Tuning a nanobody against archaeal ThiS

Our target is ThiS, a small sulfur carrier of thiamine biosynthesis, here from an archaeon. The site spans several strands, their neighboring loops and the C-terminal tail, and mixes hydrophobic side chains with charged ones.

The target sequence: MVLVRRIGSQESQKYELSEGARIIDLLEKTEFNTETVVVRQNGKIVPEEEQLEDGDELELIPVVSGG

The starting nanobody: QVQLQESGGGLVQPGGSLRLSCTASESLDLLILVGWYRQISGKERELVARIITVFGRIDYSDSVKGRFTITRDNTKNTVYLQMNSLKRGDTAVYYCNALSVEDDEYDWIWGQGTQVTVSS

Modelled complex:
């Protein structure tokens, strides 16, 4: 299980993991994708190919400027 | 606070080339991304090109792919936009921008903009 939230948000979502799941696999369950967010995994910015571990805390950082 | 300074804009004929520079006041490695947006008169700012600095992914908008190249020189804290095969539709104010993250806050940082005019 991992926790996911948008940076600056108080709300977190819990997601169950399959073995070998990666960040890109998690993003497919969300409204976000690699074009709209960058992921911070346990405080470290990582590429979407990074594997998830049980207990991970993920933060979604928007990378599309609204101006 | 990181500051961005653009240079290199100007007037060029269709088919010509220009290189824009953007120098950051701190190391580019302190930023999540650095890149270029442009604002064509009467339109919203749009992405041109960006580098995700931590792992080096480069994204280009479809309208510039194959004509523009973004590069960086970490020793000079500078990002470049090489613009080739310029078209009249590339006329815009070009902005360097960056994204920084501190704790639970993220900040977009913008340069002042540099005018690129493609005209004969």
């Amino acid at each position: 299980m991992v926790l996911v939230r948008r940076i600056g948000s108080q709300e977190s979502q819990k997601y169950e993991l399959s073995e070998g799941a990666r960040i890109i696999d998690l993003l497919e369950k969300t409204e976000f994708n690699t074009e709209t967010v960058v992921v911070r995994q346990n405080g470290k910015i990582v590429p979407e190919e990074e594997q998830l571990e049980d207990g991970d805390e993920l933060e979604l950082i928007p990378v599309v400027s609204g101006g | 606070q990181v500051q961005l300074q653009e240079s290199g804009g100007g007037l060029v004929q269709p088919g010509g080339s220009l290189r824009l520079s953007c120098t950051a006041s701190e190391s580019l490695d302190l930023l999540i991304l650095v890149g270029w947006y442009r604002q064509i008169s009467g339109k919203e700012r749009e992405l041109v090109a960006r580098i995700i600095t931590v792992f080096g992914r480069i994204d280009y908008s479809d309208s510039v792919k194959g004509r523009f190249t973004i590069t960086r020189d970490n020793t000079k804290n500078t990002v470049y936009l090489q613009m080739n095969s310029l078209k009249r539709g590339d006329t815009a104010v070009y902005y360097c921008n960056a994204l920084s993250v501190e704790d639970d806050e993220y900040d977009w940082i913008w340069g002042q903009g540099t005018q690129v005019t493609v005209s004969s």

All structures here are computed, and so is the direction of every change in binding, with no measurement to confirm either. Numbering runs sequentially along each chain, with no antibody scheme, and residues belong to the nanobody unless assigned to the target. Each mutant is compared with the parent, the best design so far.

We begin in CDR3 with D103E+E105S+W108Q. The backbone of D103 hydrogen-bonds to target R40, E105 grazes target I7, and W108 lies along the target's tail at V63, V64 and S65. The mutant outperforms in silico and becomes the parent. Positions 103 and 105 keep their contacts, while Q108 rests on target V64 and hydrogen-bonds to the backbone of target P62. Framework Y37 shifts its hydrogen bond from the target's S65 backbone to that of V64, L99 meets target I61, and R50 leaves target V63. A slim amide may suit the tail's exposed backbone better than a bulky indole, though the swaps share the credit.

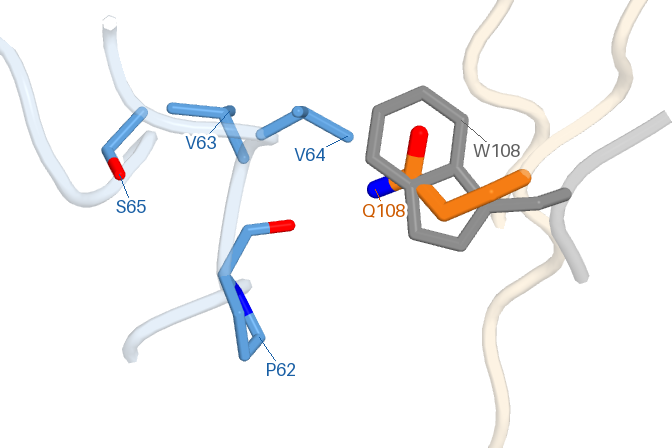
W108Q beside target P62, V63, V64 and S65, with the old side chain gray, the new one orange and the target blue. Each close-up shows one of several predicted models, with close polar atoms joined by dashes; the discussion ignores those that don't recur across predictions.

Y106F removes the hydroxyl from a CDR3 ring that sits against target I7, I61 and P62. It is predicted to be neutral, so the parent stays. Phenylalanine covers the same hydrophobic patch, suggesting that the hydroxyl adds little, and framework L47 now touches target G66.

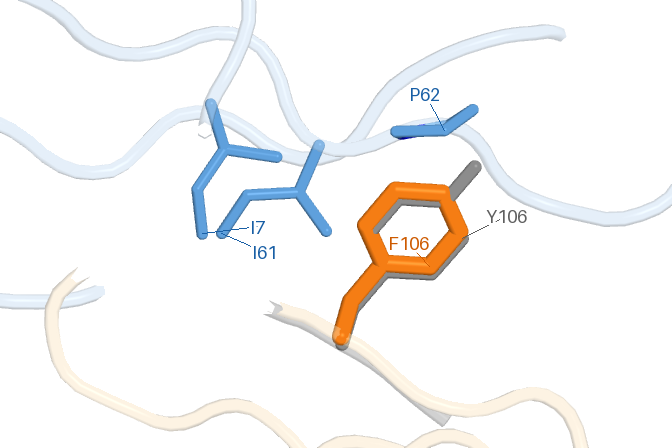
Y106F with target I7, I61 and P62.

Now take I32A+L33I+V101T+D104R. In CDR1, I32 touches target I45 and L33 target V63. In CDR3, V101 touches target I61, and D104 forms a salt bridge with target R5, close to target E59. The predicted loss is large, and the mutant cannot be placed reliably on the target. Arginine facing arginine could repel, and alanine and threonine offer less hydrophobic surface, but we cannot separate these effects.

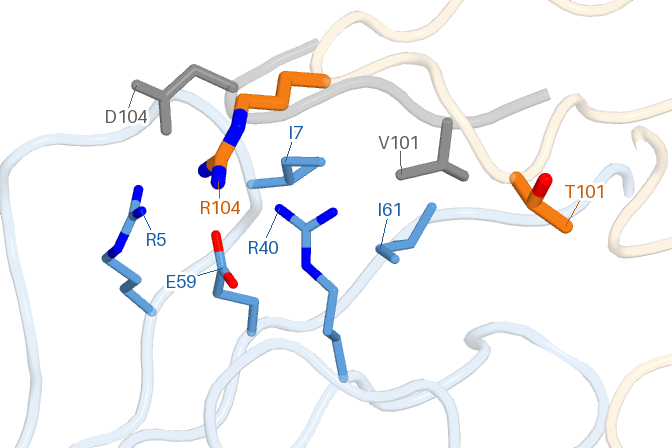
D104R and V101T, laid onto the parent's pose, with target R5, I7, R40, E59 and I61.

In I32V+F55L+Y106G, each side chain shrinks. I32 meets target I45, F55 in CDR2 covers target I45, V46 and P47, and Y106 covers target I7, I61 and P62. This is a poorer predicted binder. V32 and L55 keep their partners, but G106 only brushes target I7. Losing that ring, and perhaps loosening the loop, is the likeliest cause.

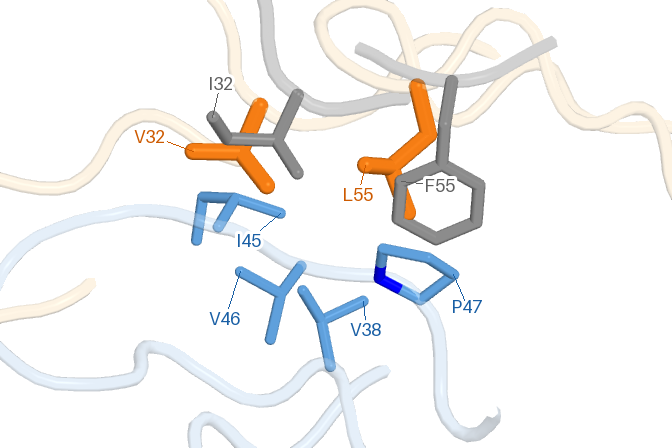
F55L and I32V with target V38, I45, V46 and P47.

L99F enlarges a CDR3 residue that leans on target I61. It underperforms in silico. F99 lies against target V63 instead, and although I32 picks up target I61, Q108 loses its hydrogen bond to target P62 and framework W110 parts from target V64. The ring seems to disturb how its neighbors hold the tail.

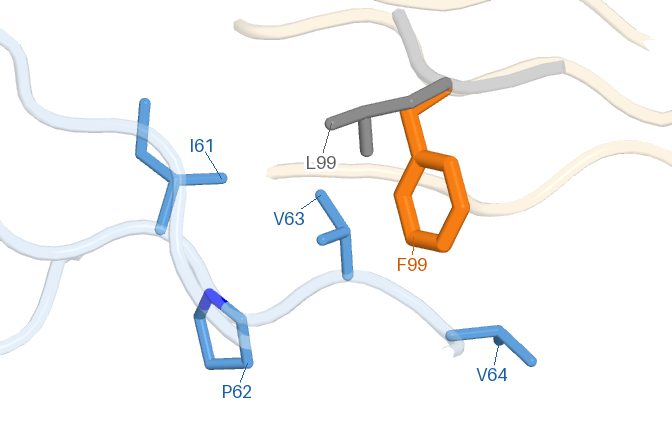
L99F with target I61, P62, V63 and V64.

F55Y adds a hydroxyl to the ring over target I45, V46 and P47. Predicted binding is about the same, and we keep the parent. Tyrosine retains those contacts, so there appears to be room for the hydroxyl, and L47 again reaches target G66.

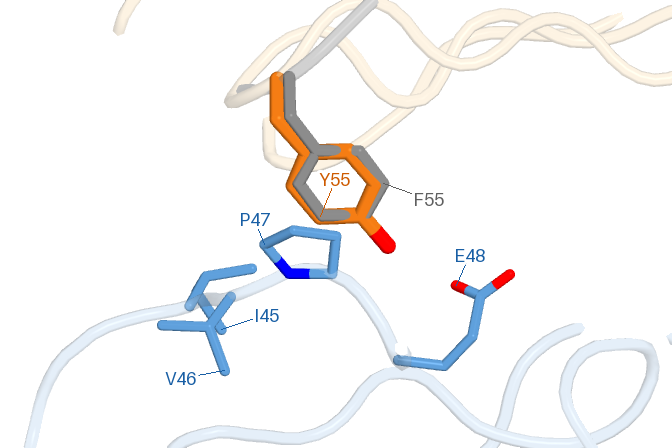
F55Y with target I45, V46, P47 and E48.

That swap returns in L33F+T53I+F55Y+S100K. L33 touches target V63 and F55 spans target I45 to P47, while T53 and S100 have no stable partner. The combination is predicted to be deleterious. F33 still meets target V63, Y55 slips off target I45, and Q108 moves its hydrogen bond from the target's P62 backbone to that of V64. Extra bulk at 33 may nudge the tail, although that swap is not tested alone.

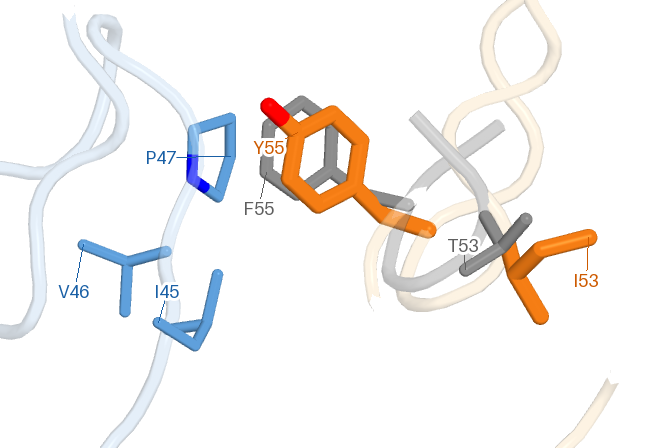
F55Y and T53I with target I45, V46 and P47.

Next comes I32V+E103D+S105D, where I32 contacts target I45, the E103 backbone bonds to target R40, and S105 skims target I7. We see no clear predicted gain or loss, and the parent stands. The new residues keep these contacts, as one might expect at 103 for a bond made by the main chain, but the neighboring E102 backbone loses its own bond to target R40.

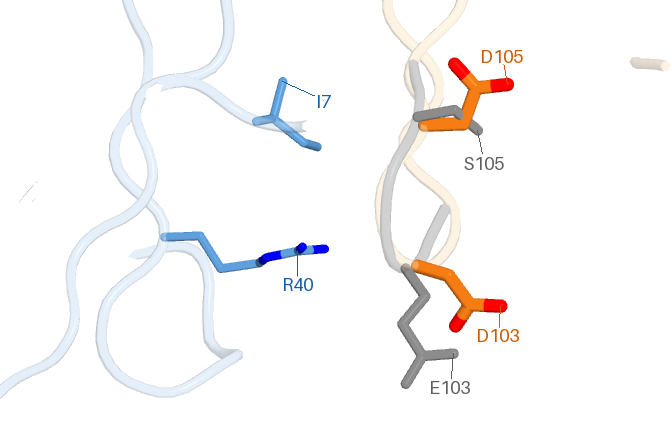
E103D and S105D with target I7 and R40.

L99V shortens the leucine on target I61. It comes out level in silico and is set aside. Valine only grazes target I61 and V63, and Q108 comes off target V64. Meanwhile I32 gains target V38 and I61, and L47 gains target G66, which may compensate.

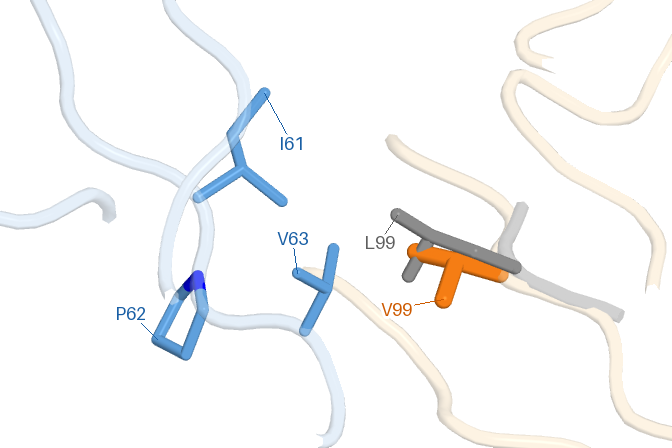
L99V with target I61, P62 and V63.

S105T adds a methyl group to a serine that scarcely reaches target I7. The prediction is neutral, leaving the parent in place. Threonine's touch is just as light, so this position probably contributes little.

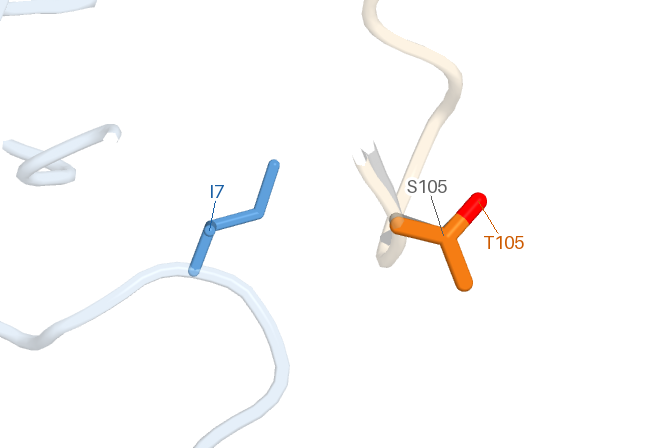
S105T with target I7.

Consider V54P+S100K+E102D. V54 in CDR2 rests on target I45, S100 has no lasting contact, and the E102 backbone bonds to target R40. The mutant matches the parent in silico and is not kept. P54 and D102 preserve those interactions and K100 stays free, while L47 gains target G66 and Q108 loses target V64. Proline apparently supplies the same small hydrophobic surface as valine.

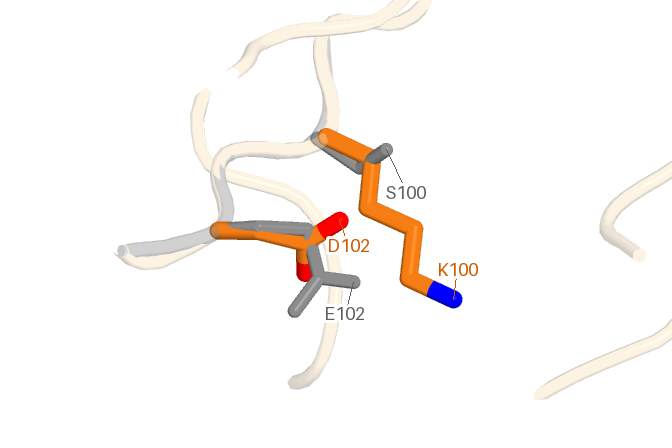
E102D and S100K, with no target residue near enough to draw.

With I32V+R57V+L99G+Y106F, we alter I32 on target I45, the CDR2 salt bridge from R57 to target E48, L99 on target I61, and Y106 on target I7, I61 and P62. The result is a far poorer predicted binder, with no trustworthy pose to read contacts from. Since the swaps at 32 and 106 have already appeared in neutral mutants, suspicion falls on removing the charge at 57, the side chain at 99, or both.

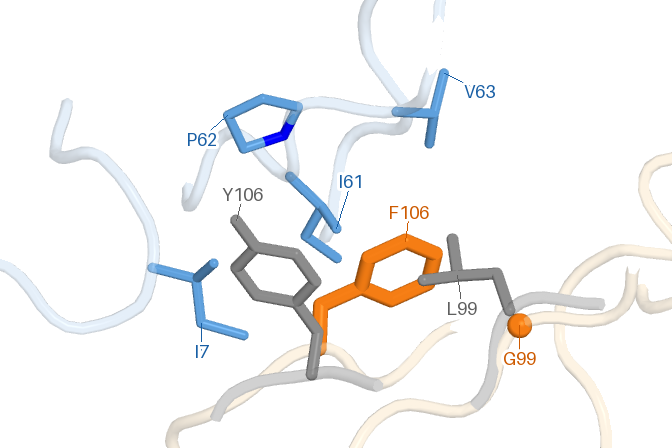
Y106F and L99G with target I7, I61, P62 and V63.

What about I32V alone, trimming a methyl group from the residue against target I45? It is predicted to be beneficial and becomes the new parent. Valine touches the same residue, so the contacts do not explain the gain. The earlier mutants carrying this swap may have masked its benefit with their other changes.

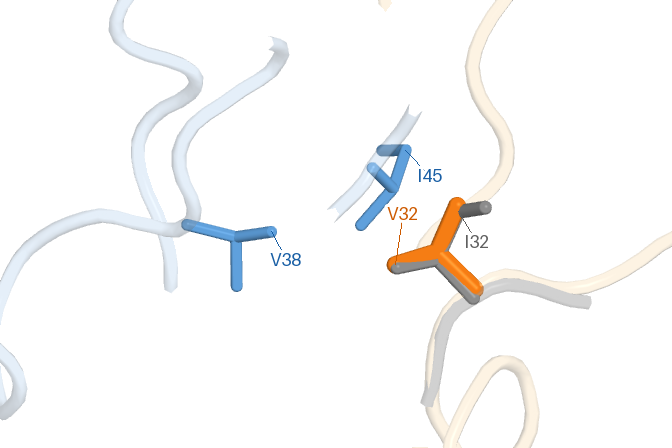
I32V with target V38 and I45.

On this parent we try F55Y+S100K+E102D. F55 covers target I45, V46 and P47, S100 has no steady partner, and E102 bonds through its backbone to target R40. Predicted binding hardly moves, and nothing is carried forward. Y55 keeps target V46 and P47 but not I45, K100 finds no partner, and D102 keeps the bond, which presumably cares little about side-chain length.

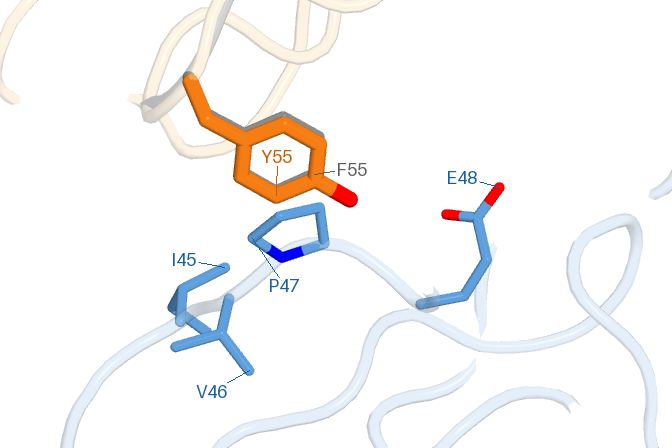
F55Y with target I45, V46, P47 and E48.

L30S replaces a CDR1 leucine that makes no consistent contact with the target. The swap is neutral in silico, so leucine stays. Serine makes no stable contact either, as fits a position outside the interface.

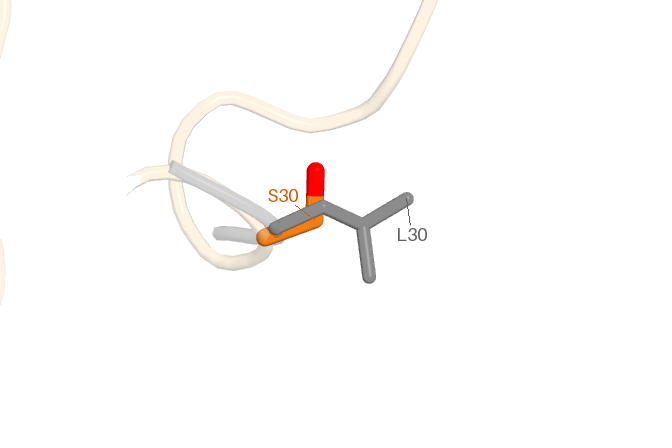
L30S, with no target residue close enough to show.

V54P by itself changes the valine lying on target I45. The mutant neither outperforms nor underperforms in silico, and the parent holds. Proline sits on the same residue, and the loop seems to accept its constrained backbone.

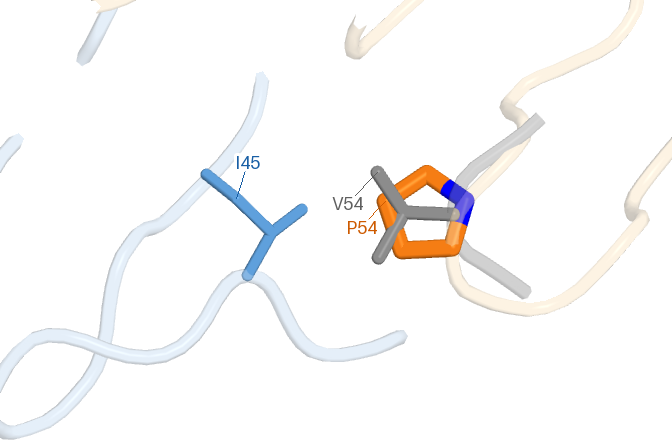
V54P with target I45.

Then we have I52F+T53I+V54P+Y106F. In the parent, I52 and T53 of CDR2 lack steady contacts, V54 meets target I45, and Y106 meets target I7, I61 and P62. This is a better predicted binder, and all four swaps go forward. F52 now reaches target V38, I53 remains unengaged, and P54 and F106 keep their partners, though R50 loses a hydrogen bond to the backbone of target V64. The swaps at 54 and 106 are each neutral alone, so the larger hydrophobic side chain at 52 is an attractive explanation, but no mutant isolates it.

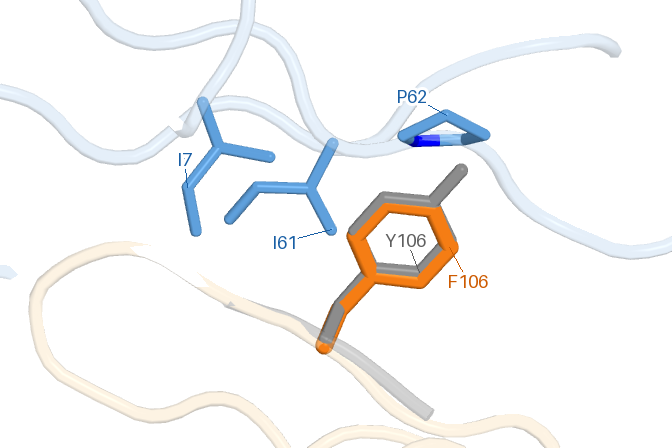
Y106F with target I7, I61 and P62.

In D29S+L33S+I58L, only L33 starts with a steady partner, target V63. The set is predicted to be neutral and is not adopted. S33 gives up that contact, while R50 regains its bond to the backbone of target V64 and F55 reaches target V38. Either these offset the loss, or the leucine contributes little.

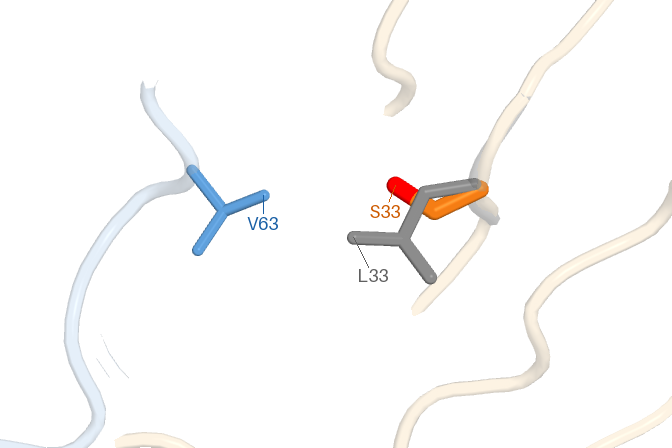
L33S with target V63.

The best design overall therefore carries I32V+I52F+T53I+V54P+D103E+E105S+Y106F+W108Q. It is a far better predicted binder than the start, with a confidently modelled interface.

Its sequence: QVQLQESGGGLVQPGGSLRLSCTASESLDLLVLVGWYRQISGKERELVARIFIPFGRIDYSDSVKGRFTITRDNTKNTVYLQMNSLKRGDTAVYYCNALSVEEDSFDQIWGQGTQVTVSS

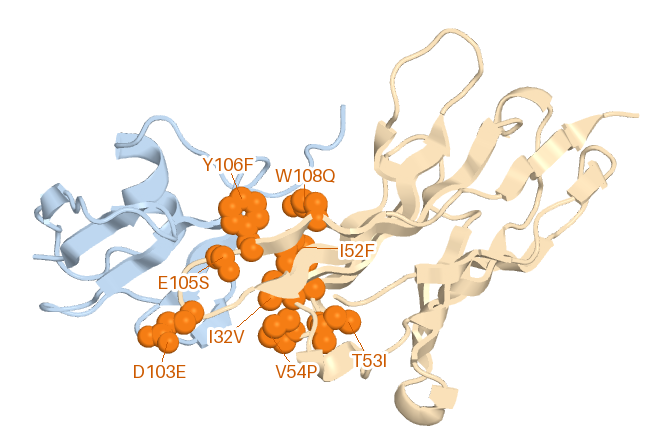
The final complex, with the target pale blue, the nanobody pale orange and the side chains that differ from the start as orange spheres.

So what does ThiS want from a binder? The predictions favor hydrophobic cover for two patches. Over target V38, I45, V46 and P47, they favor a compact valine at 32, valine or proline at 54, and aromatic rings at 55 and probably 52. Over target I7, I61 and P62, they favor phenylalanine or tyrosine at 106 and medium-sized aliphatic residues at 99 and 101.

Around those patches, the favored designs pair R57 with target E48 and D104 with target R5, and offer the backbone of 102 and 103 to target R40. They hold the target's tail with glutamine at 108 and framework Y37, L47 and W110. Positions 30, 100 and 105 look tolerant. The predictions argue against a bulky ring at 99 and, less certainly because the swaps come in groups, against a ring at 33, glycine at 99 or 106, and giving up either salt bridge.